# Engineering a nanobody against a DUF1311 protein

The target is a DUF1311 domain-containing protein from Comamonadaceae.

Target sequence: MNLQKFALFAWAAALGFPSLAQPACDARADAEVDAVTREFAARSPGKGTGPAQQVWAKELHEALQAVAQRHEACRKANTPAPTAAQTQRRDGCLDANRRQFDAMDKRYQGRTLSFQEQTQWRTEQQKLLDERNACTQQK

Starting nanobody, numbered sequentially along the chain: QVQLQESGGGLVQAGGSLRLSCVASGRISGRFSMVWFRQAPGKERKFVAAIAGGTTFYAESVKGRFTISRDNAKNTVHLQMNSLKPEDTAVYYCHSFNYYTNEEYWGKGTQVTVSS

A model of the two together, with the target as the first chain:
Amino acid sequence: MNLQKFALFAWAAALGFPSLAQPACDARADAEVDAVTREFAARSPGKGTGPAQQVWAKELHEALQAVAQRHEACRKANTPAPTAAQTQRRDGCLDANRRQFDAMDKRYQGRTLSFQEQTQWRTEQQKLLDERNACTQQK
Amino acid sequence: QVQLQESGGGLVQAGGSLRLSCVASGRISGRFSMVWFRQAPGKERKFVAAIAGGTTFYAESVKGRFTISRDNAKNTVHLQMNSLKPEDTAVYYCHSFNYYTNEEYWGKGTQVTVSS
């Protein structure tokens, strides 16, 4: 449980995030939010009616959505497609990994495994899965 | 995936205090705004307080009585409500918008009831 829990949390933290190659896009969005909040502070909700306060809040949300849209465009423009060399390295890594899986499968095919051999099989399988995942996370 | 959960509502006498919390679970990365709204039965949802870019905002009806704050380490936003009045009775909702991911989330709401 603890190892799986740690692995799941580490996996989730490493996956599903925007590209780490975007610090300039992040800094731009932060500066734009600072400008938006200064503008909206100058036009604070104040003593206006309830509908006026709702319009102010809706407009703030819409301004922040515009920042998010520009951030997304910035991120897309600054996320390069993989080069042919990067693709070839990834594909070669995956092919080598597949061959190692095939070799492992042959060593255990059709056998009744001892407890030690089952442990060895699980350990080897996990190592190959980890190596496969590393192929897709190349630098 | 982000989930928002409000807590801290309840029944309180006029003049009393409550502290609402909005806890975001899951992965919250980047920068986000947090807004408290409230809604009484049969009425429009109304702005109460917001925090965005380090700046706080308040509806005039709660200014001086309510304080919004953020604890980024705990992914939590609080609304400290002092000097409560019967007209503060409502369901209070937290709303989050992440301007890095263009995602918005609403909490399920927490009931605040202020008796005279």

All structures and effects on binding are computed predictions, not measurements.

## 1. T55I+N102H

In the starting nanobody, our first baseline, T55 in CDR2 grazes target T37, and N102 in CDR3 rests against target A68. The variant's predicted affinity is far lower. It has no reliable modelled pose, and the loss cannot be assigned to either substitution.

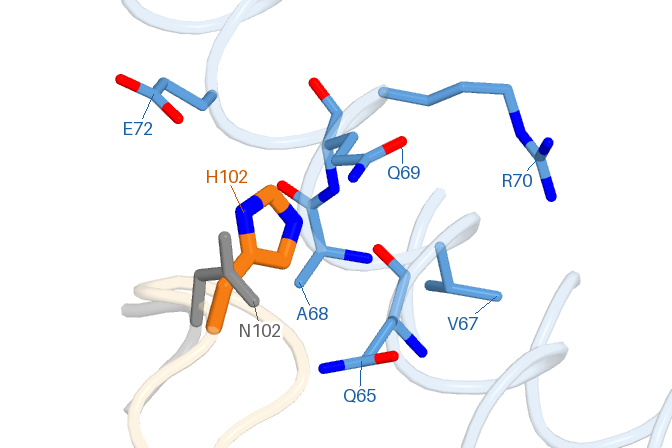
N102H overlaid on the baseline pose near target Q65, A68 and Q69, with the old side chain gray, the new one orange and target residues blue. These views use one predicted model apiece and draw its polar contacts as dashes; the text goes by what most predictions agree on, which may be fewer bonds.

## 2. N102W

Here only binder N102 changes, putting a large indole where a compact amide meets target A68. Predicted binding drops steeply. No dependable pose emerges, but a plausible inference is that this spot against the target helix has little room for a ring.

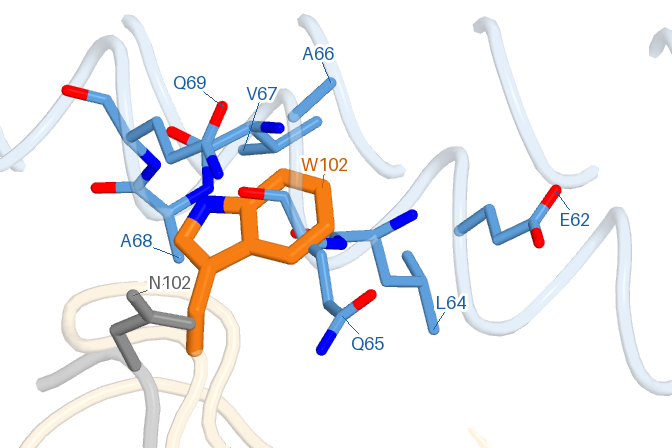
N102W overlaid on the baseline pose near target Q65, A68 and Q69.

## 3. F57A

This substitution removes the CDR2 phenyl ring that lies against target T37, A41 and W56. The prediction is reduced binding. The variant's placement is uncertain; a methyl group is probably too small to cover this largely nonpolar patch.

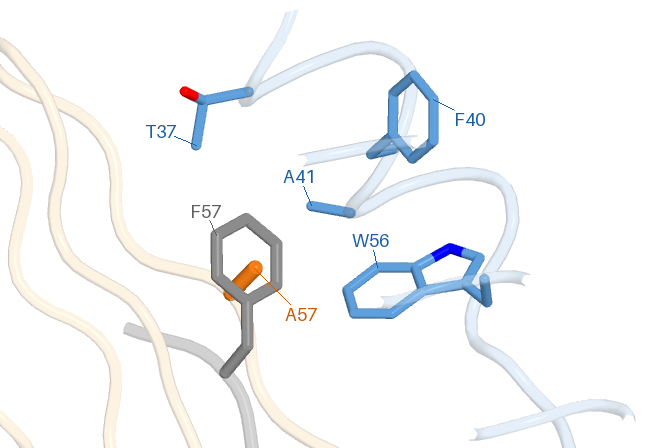
F57A beside target T37, F40, A41 and W56.

## 4. S29F+Y99M

S29 in CDR1 has no consistent target contact, whereas Y99 in CDR3 touches target A29 and V33 and hydrogen-bonds to D30. With both substitutions, the modelled complex weakens greatly and has no trustworthy pose. Methionine lacks tyrosine's ring and hydrogen-bond donor, which may matter, although S29F could also contribute.

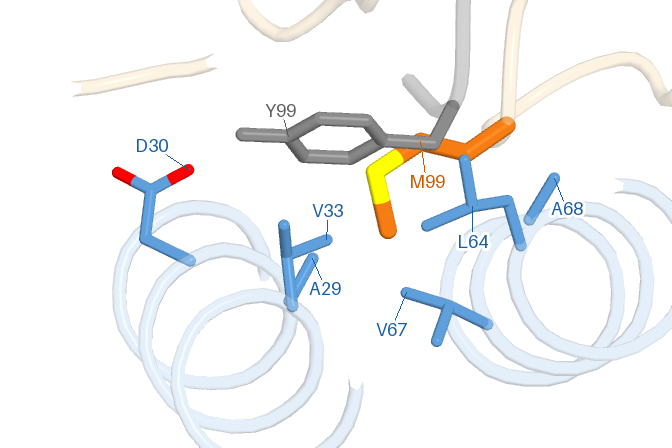
Y99M overlaid on the baseline pose near target A29, D30 and V33.

## 5. S33W+F57L

S33 in CDR1 brushes target L64, while binder F57 covers target T37, A41 and W56. The variant is expected to associate less readily than the baseline. Its contacts are unresolved: tryptophan might crowd the interface, leucine might cover the patch poorly, or both.

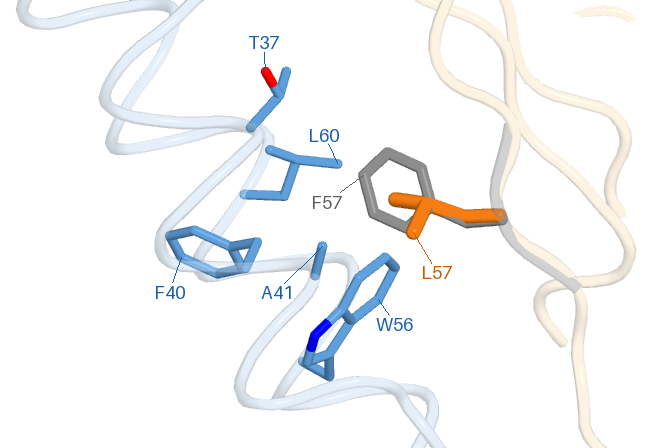
F57L overlaid on the baseline pose near target T37, A41 and W56.

## 6. H95K

H95, at the base of CDR3, makes only glancing contact with target H61. Predicted affinity is lower with lysine. No reliable pose is available, and the faint original contact does not explain the loss.

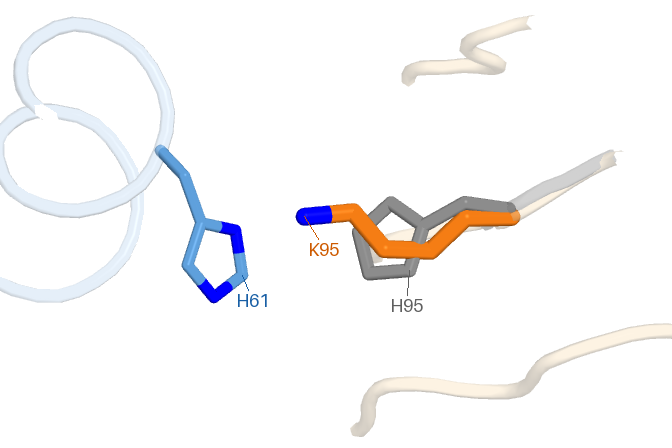
H95K overlaid on the baseline pose near target H61.

## 7. A52I

A52 in CDR2 only just reaches target T37, and isoleucine is a larger, branched replacement. Predicted binding rises, and A52I is carried forward into the baseline.

I52 sits against target T37, L60 and L64, probably filling a hydrophobic space between helices that alanine leaves open. Elsewhere, binder Y58 gains a backbone hydrogen bond to target Q53, while binder Y99 loses its contact with target A29 and its hydrogen bond to D30.

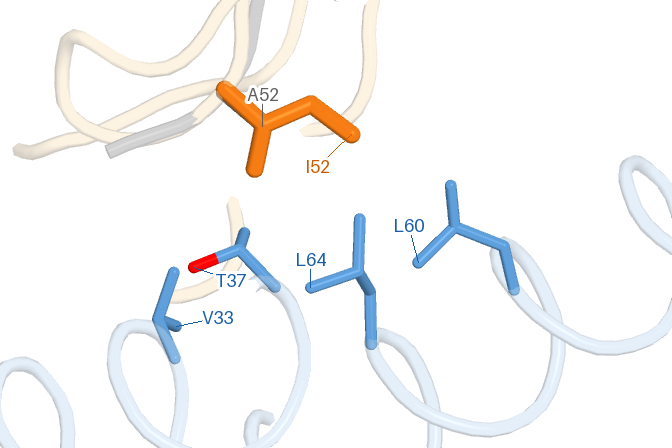
A52I near target T37, L60 and L64, with the old binder overlaid on the new pose.

## 8. F97M+Y100I

In CDR3, F97 lies along target H61, L64, Q65 and A68. Binder Y100 touches target D26, A29, D30 and H71, with a hydrogen bond to D30 and a backbone hydrogen bond to H71. The pair of substitutions is predicted to reduce binding sharply, leaving no credible pose. Both replacements are hydrophobic, which suggests that hydrophobicity alone is insufficient at one or both positions.

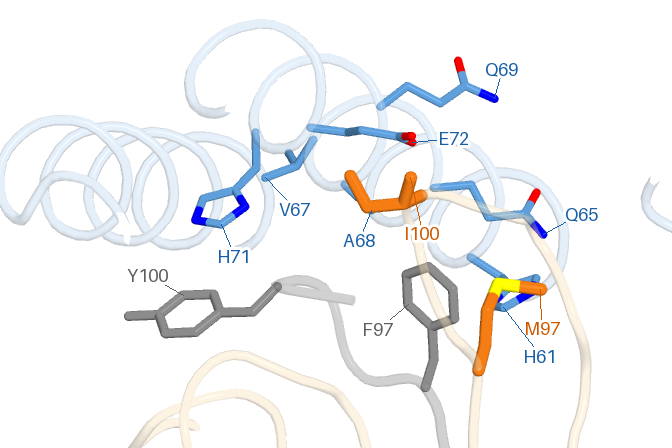
F97M+Y100I overlaid on the baseline pose near target H61, Q65, A68 and H71.

## 9. R27H+Y99W

R27 in CDR1 makes no lasting target contact, and binder Y99 now rests only on target V33. With these substitutions the modelled complex strengthens, and both join the baseline.

W99 touches target A29 and V33 and hydrogen-bonds to D30, while binder H27 remains unengaged. The pose shifts, and binder Y100 loses contact with target A29. The indole, offering both a broad face and a hydrogen-bond donor, is a plausible source of the gain, but neither substitution is tested alone.

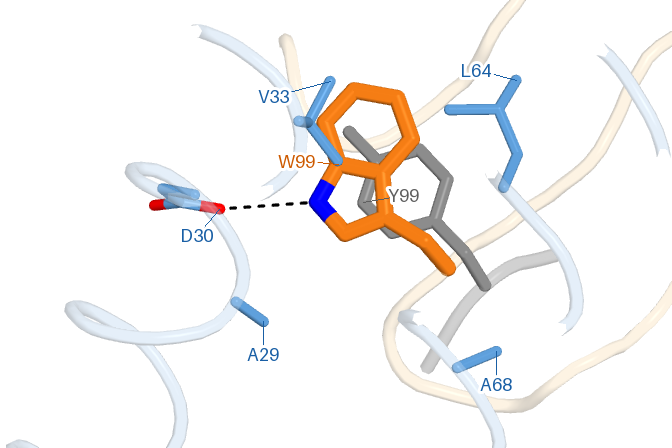
Y99W beside target A29, D30 and V33.

## 10. A59T

A59 in CDR2 lightly touches target Q53. Predicted affinity is similar with threonine, so the baseline keeps alanine. T59 makes the same marginal contact, apparently giving its added hydroxyl and methyl groups little to do. Binder R31 stops packing against target D30.

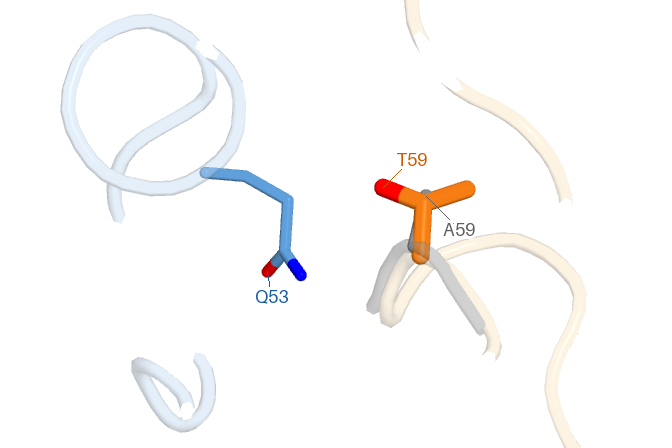
A59T beside target Q53.

## 11. F57M

In the current baseline, binder F57 contacts target T37, F40, A41 and W56. Predicted binding shows no clear movement, and F57 stays.

In a shifted pose, M57 meets target A41, W56 and L60. Binder W99 gains contact with target A68, and binder R31 loses its packing against target D30. A long, flexible nonpolar chain seems able to stand in for the ring where alanine cannot.

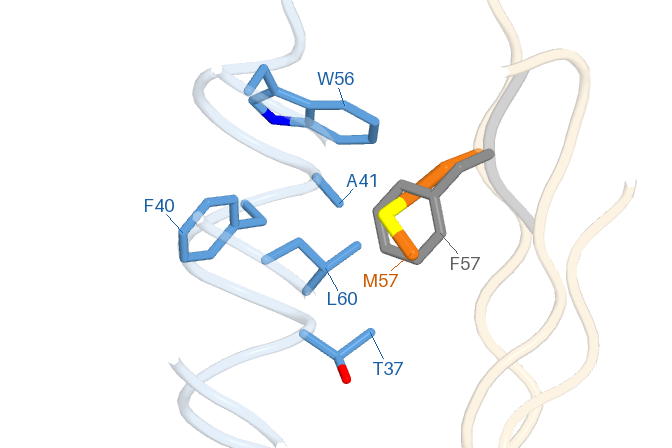
F57M beside target T37, F40, A41, W56 and L60.

## 12. W99L+E104L

Binder W99 covers target A29 and V33 and hydrogen-bonds to D30, while E104, also in CDR3, hydrogen-bonds to target H61. The prediction is greatly reduced binding, and the variant cannot be placed with confidence. Leucine side chains can form neither hydrogen bond and offer less surface than an indole. These are likely costs, but their shares are unknown.

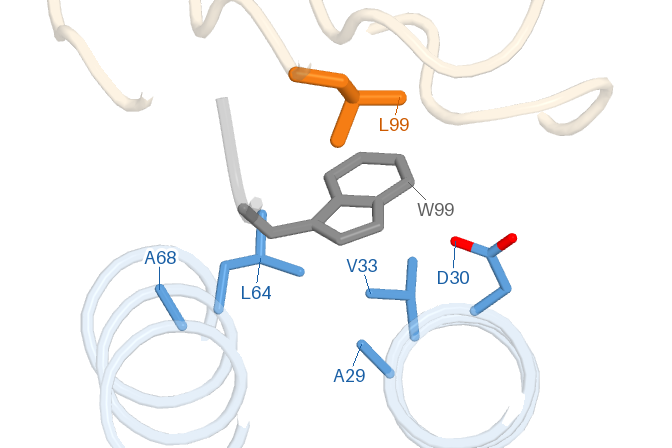
W99L overlaid on the baseline pose near target A29, D30 and V33.

## 13. S33A+G53R

Binder S33 skims target L64, and G53 in CDR2 has no persistent target contact. Owing to this pair of substitutions, the complex is predicted to strengthen, and both enter the baseline.

A33 still only skims target L64. R53 lies across target D30, V33 and D34 and forms salt bridges with the aspartates. Meanwhile, binder R31 loses its packing and salt bridge with target D30, and binder E104 loses its hydrogen bond to target H61. Charge pairing on this acidic helix face probably outweighs those losses, although S33A may contribute.

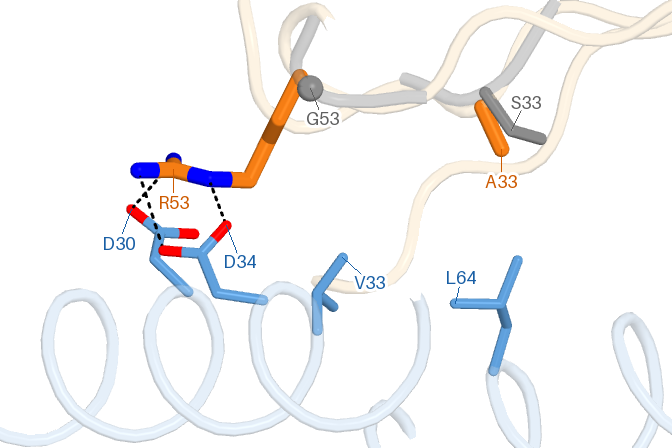
S33A+G53R beside target D30, V33, D34 and L64.

## 14. F97E+Y100H

Binder F97 covers target H61, L64, Q65 and A68, while binder Y100 touches target D26 and hydrogen-bonds with D30 and H71. The variant is expected to associate far less readily than the baseline.

The pose is different: E97 lies against target A7, L8 and F9, hydrogen-bonding to the backbone of L8 and F9. Binder H100 still touches target D26 and H71 and hydrogen-bonds to D30, but lacks the backbone bond to H71. A carboxylate probably suits the surface around target L64 and A68 poorly, though its effect is not isolated.

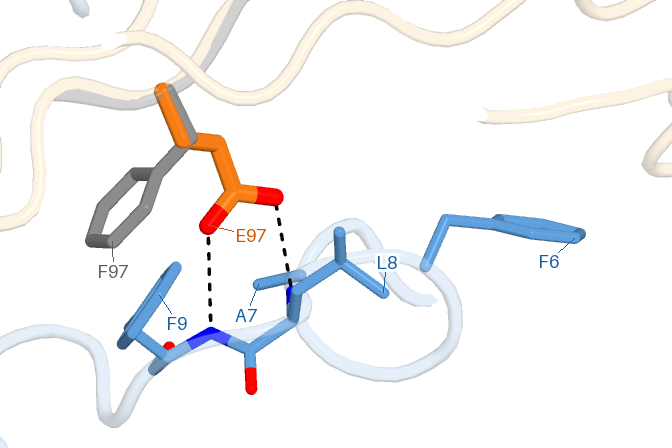
F97E near target F6, A7, L8 and F9, with the old binder overlaid on the new pose.

## 15. F57H+Y100L

Binder F57 meets target T37, A41 and W56, and binder Y100 meets target D26, D30 and H71. The variant's predicted affinity is lower.

H57 retains target A41 and W56 but loses T37. L100 retains target D26 and H71, including the backbone hydrogen bond, but neither packs against nor bonds to D30. Binder R31 regains its packing and salt bridge with target D30, apparently without making up the difference. Either the more polar ring at 57 or the missing phenol at 100 could be responsible.

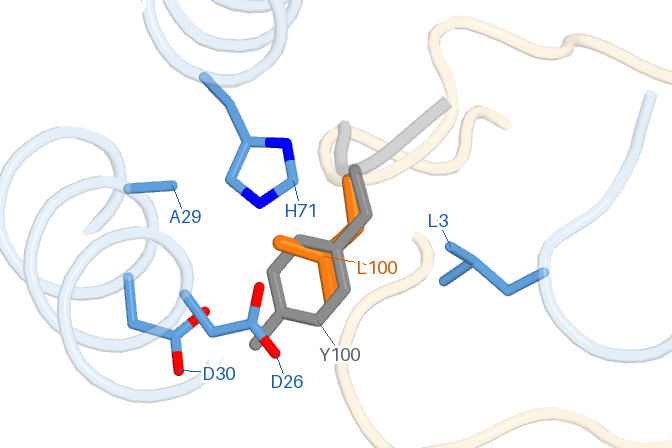
Y100L beside target D26, A29, D30 and H71.

## 16. N98T

N98 in CDR3 has only slight contact with target A68. Predicted binding declines with threonine, so N98 is retained.

T98 has no stable target contact, although binder R31 gains a salt bridge with target D30 and binder W99 reaches target A68. These contacts do not explain the decline; a β-branched residue may alter the loop's preferred shape.

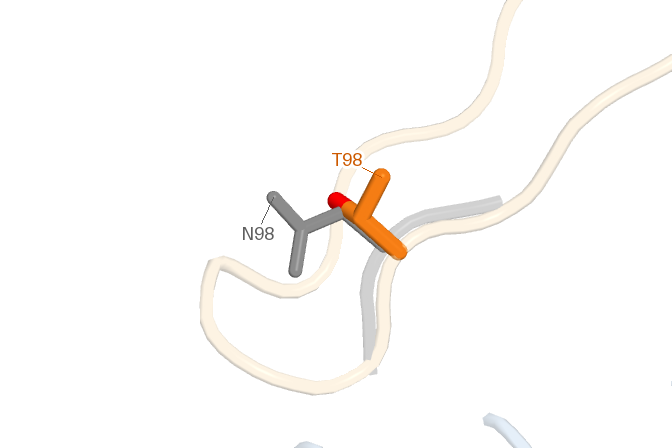
N98T, with no target residue near enough to be drawn.

## What the target wants from a binder

The best design carries R27H+S33A+A52I+G53R+Y99W. It is predicted to bind far better than the starting nanobody, with a confidently modelled interface.

Final sequence: QVQLQESGGGLVQAGGSLRLSCVASGHISGRFAMVWFRQAPGKERKFVAAIIRGTTFYAESVKGRFTISRDNAKNTVHLQMNSLKPEDTAVYYCHSFNWYTNEEYWGKGTQVTVSS

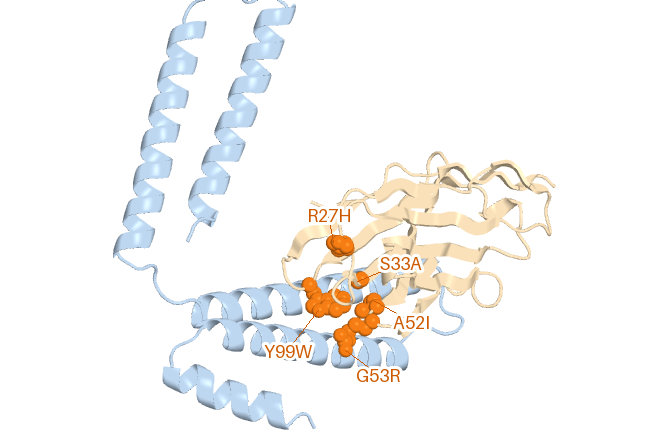
The final complex, with the target pale blue, the binder pale orange and side chains that differ from the start as orange spheres.

The predictions favor an aromatic CDR3. Binder F97 covers the target helix from H61 to A68. At binder positions 99 and 100, rings bearing hydrogen-bond donors are favored: both bond to target D30, with W99 against target A29, V33 and V67, and Y100 against target D26 and H71. These preferences all come from paired substitutions.

In CDR2, the predictions favor a branched hydrophobe at 52, against target T37 and L60, and phenylalanine or methionine at 57, against target A41 and W56. Arginine at 53, tested only alongside S33A, complements target D30 and D34. The binder's framework residues K46, F47 and E60, which are never varied, extend the modelled interface to the target's G46–K47 loop and the helix from Q53 to A57.

The predictions argue against tryptophan at binder position 102, alanine at 57, and combinations that put aliphatic or charged residues in place of the aromatics at 97, 99 or 100. They also favor keeping binder H95 and N98, where substitution is costly even though both hardly reach the target.